Mutating a minibinder against a stress-response A/B barrel protein

The target was the stress-response A/B barrel domain-containing protein from Papaveroideae.

Target sequence: MENSAPKEFKPETTEVKHVLVVKFKPETTEERIEELIKEFVKLTDVFKSIKNFIWGKDESIANMTGGNTHVFQLTFDTMEDVNAYIAHPAHMGFAKQLLEATDSIILMDYKPVTVTIPHA

Starting binder: NAANLTPEEREARRKLFIRVMKIMKAQQNSVVRNMREEGKSEEEIEEARRPFRKFFREEYREYLAQQ

Every structure described here, and every gain, loss or tie in binding, was computed rather than measured.

Round 1. The binder with L16→F and E59→Q was a stronger predicted hit than the starting design. On binder helix 1, L16 had touched only target E100, whereas the larger phenyl ring also reached K96 and L99. On helix 2, Q59 stayed against target K96, exchanging a salt bridge for a hydrogen bond, while binder P51 eased away from target M92. The broader packing may have supplied the gain, but neither mutation was tested alone. Both were carried forward in the running best.

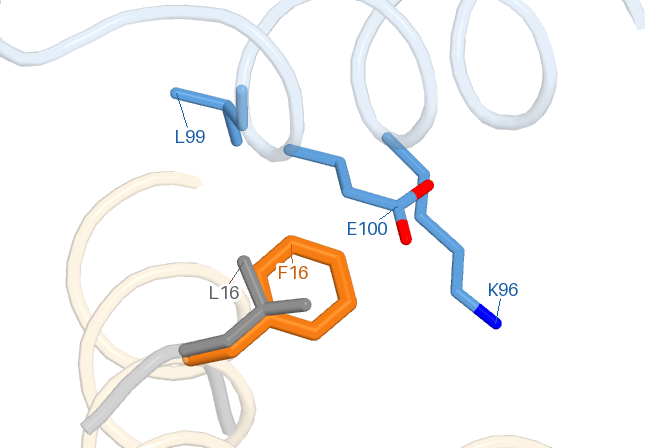
Binder L16→F, with the old side chain in gray, the new one in orange, and target K96, L99 and E100 in blue. Each close-up shows one of several predicted models, with close polar atoms joined by dashes; the text follows the consensus of the predictions, so the two can differ.

Round 2. With R19→T and F52→P applied, predicted binding fell far below the running best. Binder R19, on helix 1, had hydrogen-bonded to the backbone of target L99 and T102, and F52, on helix 2, had rested on target I86, A87 and M92. The variant could not be placed reliably, so its contacts were unknown. Threonine was probably too short for those bonds, and proline may have distorted the helix.

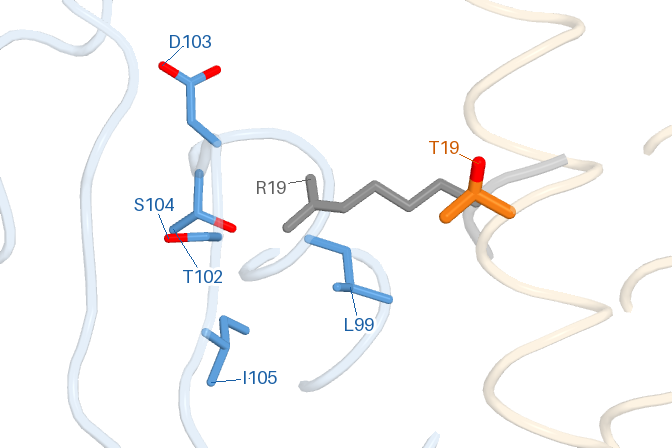
Binder R19→T, overlaid on the earlier design's pose, near target L99, T102 and D103.

Round 3. The mutant carrying V20→Y and F52→Y was classified as strongly affinity-reducing in the prediction. Binder V20 had only grazed target K96 and L99; Y20 pressed against both and hydrogen-bonded to the M92 backbone. However, binder Y52 and V31 both lost target I86, and R19 lost its packing against target L99 and a hydrogen bond to T102. The added bulk may have shifted the binder out of its earlier fit.

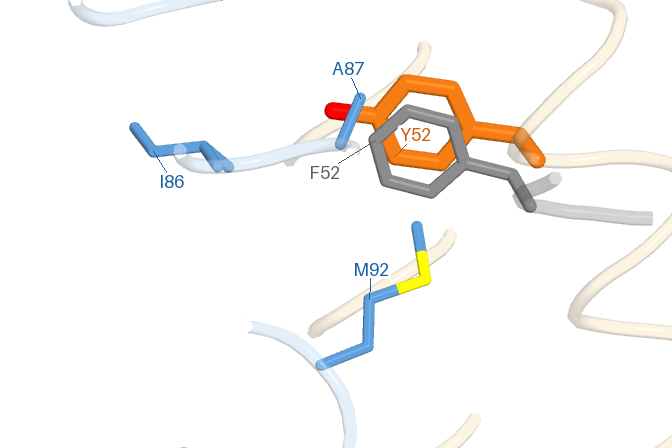
Binder F52→Y beside target I86, A87 and M92.

Round 4. The binder with V31→S and N34→L, both on helix 1, was a weaker predicted hit than the running best. V31 had lain against target N83 and I86, while serine offered only a hydrogen bond to N83. Binder L34 touched target M79 and N83 but could not make the asparagine's hydrogen bond to N83. Reversing the polar and nonpolar roles apparently suited this patch less well.

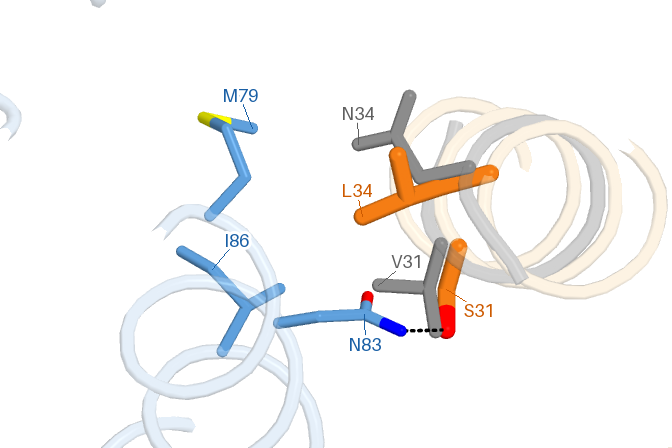
Binder V31→S and N34→L with target M79, N83 and I86.

Round 5. With F16→H and E38→D applied, modelled binding was reduced. Binder H16 hydrogen-bonded to target E100 and stayed against it, but gave up the phenyl ring's contacts with K96 and L99. Late in binder helix 1, E38 had sat near the similarly negative target E80, and the shorter D38 made no lasting contact. Any relief of repulsion was evidently too small to offset the losses.

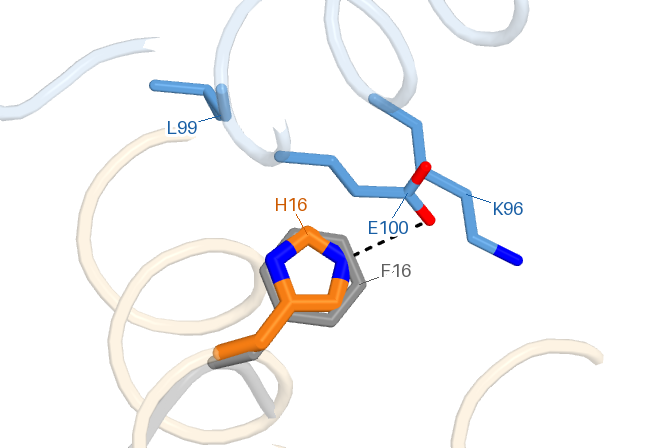
Binder F16→H beside target K96, L99 and E100.

Round 6. The R19→M, N34→I mutant was predicted to be strongly affinity-reducing. Binder M19 merely brushed target L99, without arginine's hydrogen bonds to L99 and T102. Binder I34 still touched target N83 but no longer bonded to it, although V31 gained a backbone hydrogen bond there. Both mutations replaced hydrogen-bonding side chains with nonpolar ones, a plausible cause of the drop.

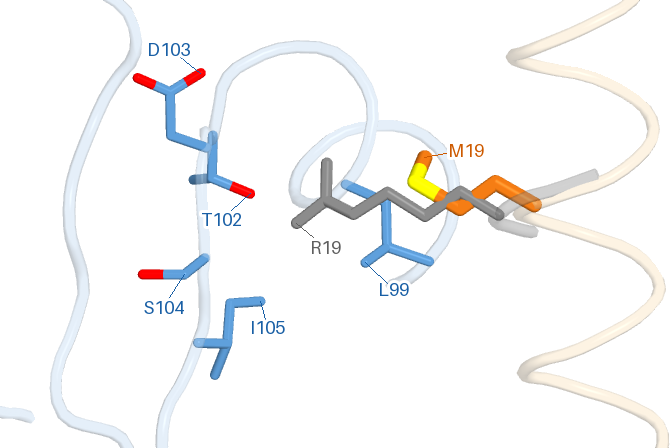
Binder R19→M near target L99 and T102 through I105.

Round 7. The binder with P51→A and Q59→D, both on helix 2, was computed to be a hit comparable to the running best. Like the proline, A51 only skimmed the target. Binder D59 replaced glutamine's hydrogen bond and packing at target K96 with a salt bridge. Elsewhere, the binder gained packing against target E80 and K96 and lost some against N83 and I86, changes that may have cancelled out. Neither mutation was kept.

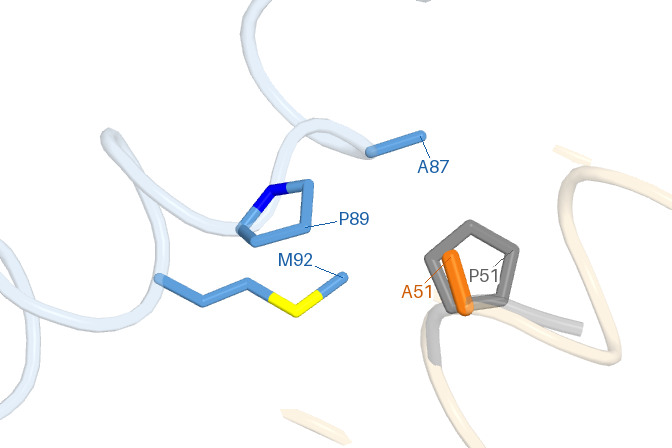
Binder P51→A with target A87, P89 and M92.

Round 8. With F16→Y and E38→D applied, binding was expected to weaken. Binder Y16 kept target K96 and E100 and hydrogen-bonded to the K96 backbone, but lost L99. Binder D38 again had no stable partner, and N34 lost its packing against target N83. Rounds 5 and 8 shared both E38→D and the loss of L99 contact from position 16, so either could have been responsible.

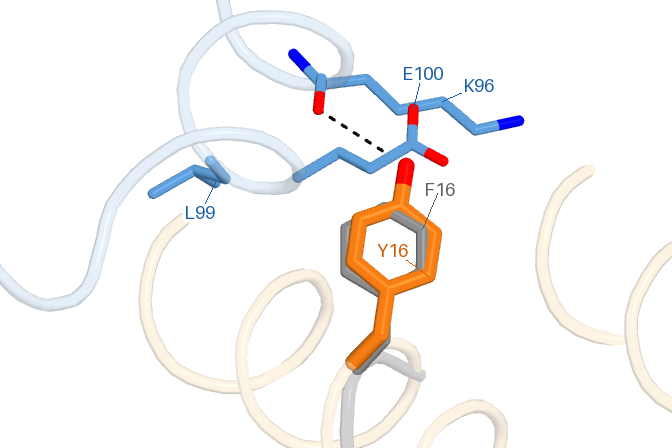
Binder F16→Y beside target K96, L99 and E100.

Round 9. For the E38→K, F55→T mutant, the computed classification was strongly affinity-reducing. Lysine might have complemented target E80, which had faced a like charge in binder E38, but no trustworthy arrangement of the complex emerged. On binder helix 2, F55 had covered target M92. Replacing that ring with a small polar side chain may have outweighed any benefit from the charge reversal.

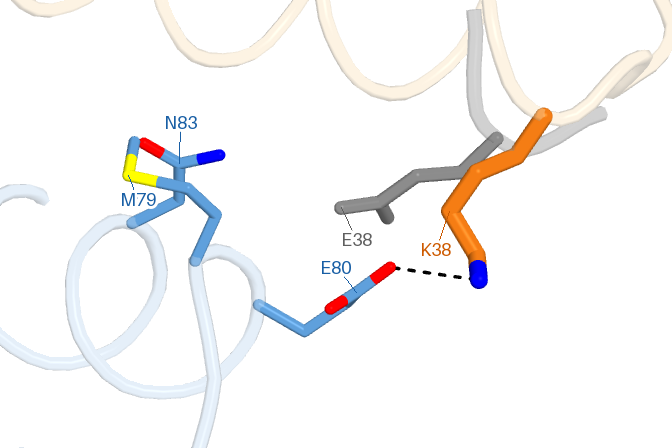
Binder E38→K near target M79, E80 and N83.

Round 10. The binder with F52→W and F55→D was a far weaker predicted hit than the running best. Both phenylalanines had met target M92, with F52 also covering I86 and A87. The variant's position was too uncertain to assign new contacts. Tryptophan may have crowded the site, and aspartate would have put a charge beside a nonpolar surface. As in round 9, the drop accompanied removal of binder F55.

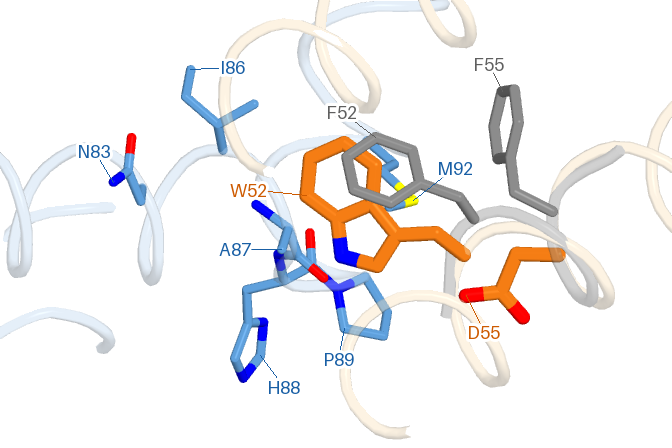
Binder F52→W and F55→D, overlaid on the earlier design's pose, with target I86, A87, P89 and M92.

Round 11. With R19→Q and V31→F applied, predicted binding was greatly reduced. Binder Q19 made only slight contact with target L99 and reproduced none of arginine's hydrogen bonds, suggesting that polarity without reach was not enough. Binder F31 added target A87 to valine's contacts, but N34 came away from target N83 and Q27 from target I86. The ring may have displaced its neighbours.

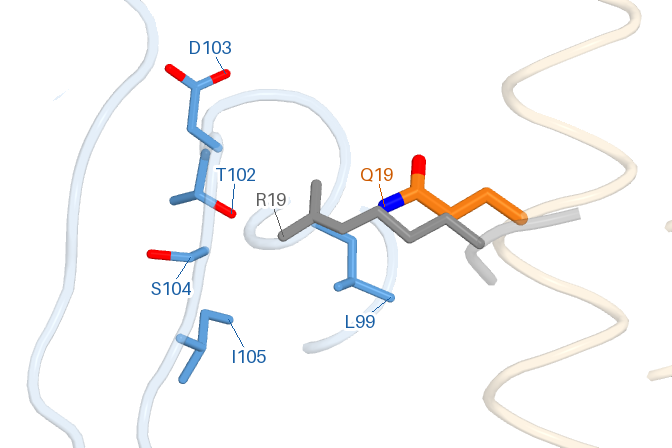
Binder R19→Q near target L99, T102 and D103.

Round 12. The mutant with K40→S and Q59→S was classed as affinity-reducing in the prediction. In the binder's loop, K40 had formed a salt bridge with target E80, whereas S40 held no consistent contact. Binder S59 scarcely reached target K96, which glutamine had hydrogen-bonded. Binder F55 picked up K96, and N34 lost its packing against target N83. The serines were probably too short to replace the lost polar interactions.

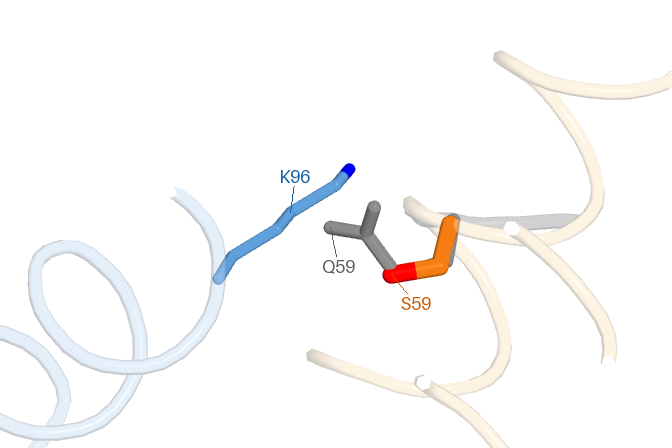
Binder Q59→S beside target K96.

Round 13. The binder with F16→D and N34→E was a predicted hit on a par with the running best. D16 kept target E100 and lost K96 and L99, but found a salt bridge with target K25, while binder V20 and F55 closed onto K96. Binder E34 touched target N83 without the earlier hydrogen bond, and V31 lost its contact there. The new interactions may have compensated, suggesting that a ring at 16 was not essential. The running best was unchanged.

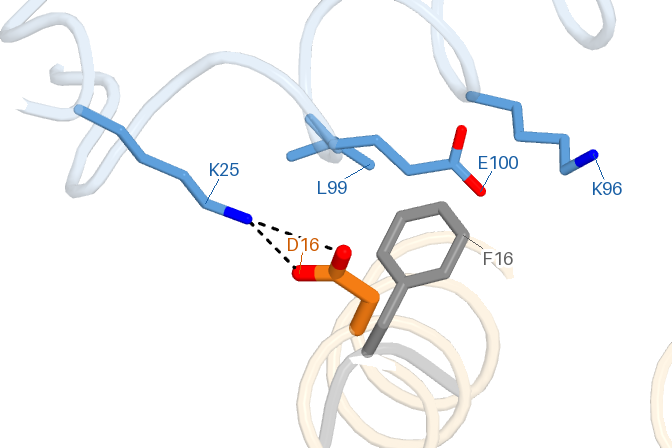
Binder F16→D with target K25, K96, L99 and E100.

Round 14. With R19→L and N34→Q applied, computed binding was reduced. Binder L19 had no persistent contact where arginine had bonded to target L99 and T102, and Q34 lay against target N83 without asparagine's hydrogen bond. Every replacement of binder R19 had fared worse, though always alongside another mutation. The contacts did not explain why this drop was smaller.

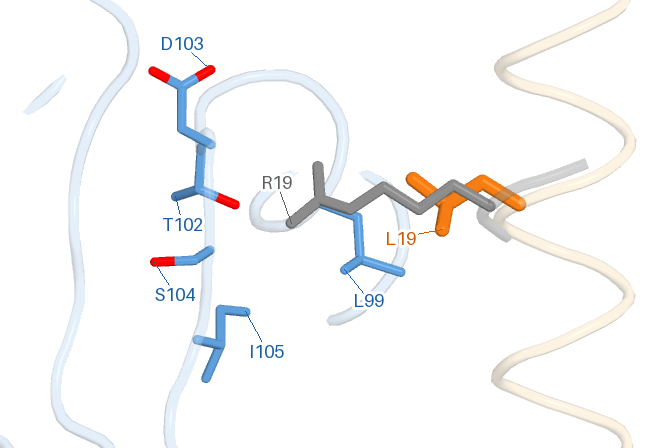
Binder R19→L near target L99 and T102 through I105.

Round 15. The Q27→F, E38→Q mutant was predicted to be affinity-neutral. On binder helix 1, Q27 had touched target I86, and F27 extended to H91 and L107 as well. Binder Q38 removed the like charge near target E80 but only grazed E80 and N83. The contacts left it unclear why wider packing and less repulsion brought no gain. Neither mutation was carried forward.

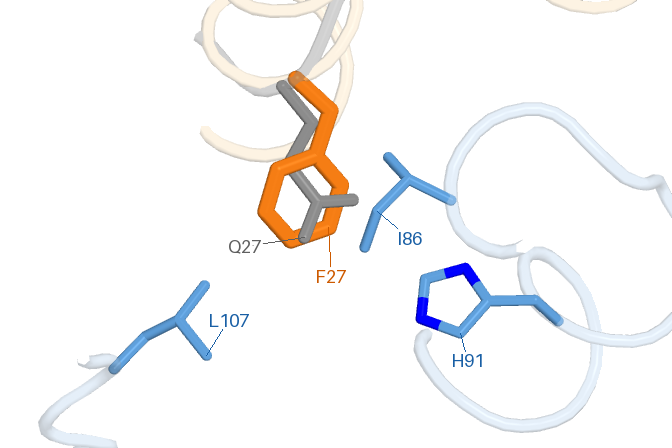
Binder Q27→F with target I86, H91 and L107.

Round 16. The binder with I23→F and P51→L was a stronger predicted hit than the running best. On helix 1, F23 met target L99, as isoleucine had. On helix 2, L51 settled against target P89, which proline had only brushed. Binder M24 also gained target A95, and E38 and K40 drew against target E80. The larger nonpolar side chains may have improved the overall fit, though their contributions were not separated. Both were kept.

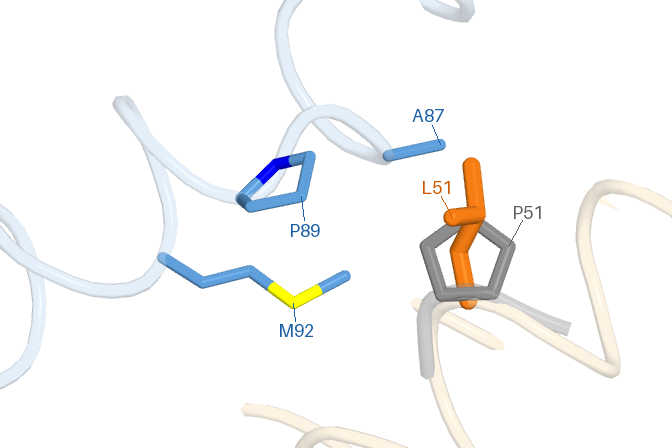
Binder P51→L with target A87, P89 and M92.

The best design overall came from round 16 and carried L16→F, I23→F, P51→L and E59→Q. It was predicted to bind better than the starting design, and its interface was modelled with confidence.

Final binder: NAANLTPEEREARRKFFIRVMKFMKAQQNSVVRNMREEGKSEEEIEEARRLFRKFFREQYREYLAQQ

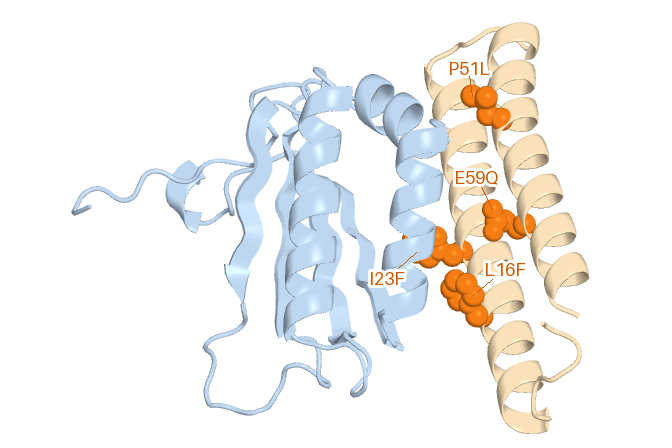
The final complex, with the target in pale blue, the binder in pale orange, and side chains that differ from the start as orange spheres.

Because mutations came in pairs, the preferences at single positions remained inferences. The predictions favored a nonpolar centre: binder F52 and F55 around target M92, V31 and F52 on target I86, M24 on target M92 and A95, F23 on target L99, and L51 on target P89. At binder position 16 they favored phenylalanine spanning target K96, L99 and E100, although an aspartate reaching target K25 was tolerated.

Around that centre, they favored polar side chains able to reach a partner: binder R19 for the backbone of target L99 and T102, K40 for target E80, and Q59 for target K96, which the unmutated binder E62 also engaged. Binder N34 suited target N83. Glutamate at 34 and aspartate at 59 each appeared in a neutral variant.

The predictions disfavored designs that replaced binder R19, F52 or F55, shortened E38 to aspartate, or cut K40 and Q59 back to serine. They also went against those with aromatic rings at binder positions 20 or 31, where new contacts came with the loss of established ones. Added bulk fared best when the surrounding hydrogen bonds and nonpolar centre stayed in place.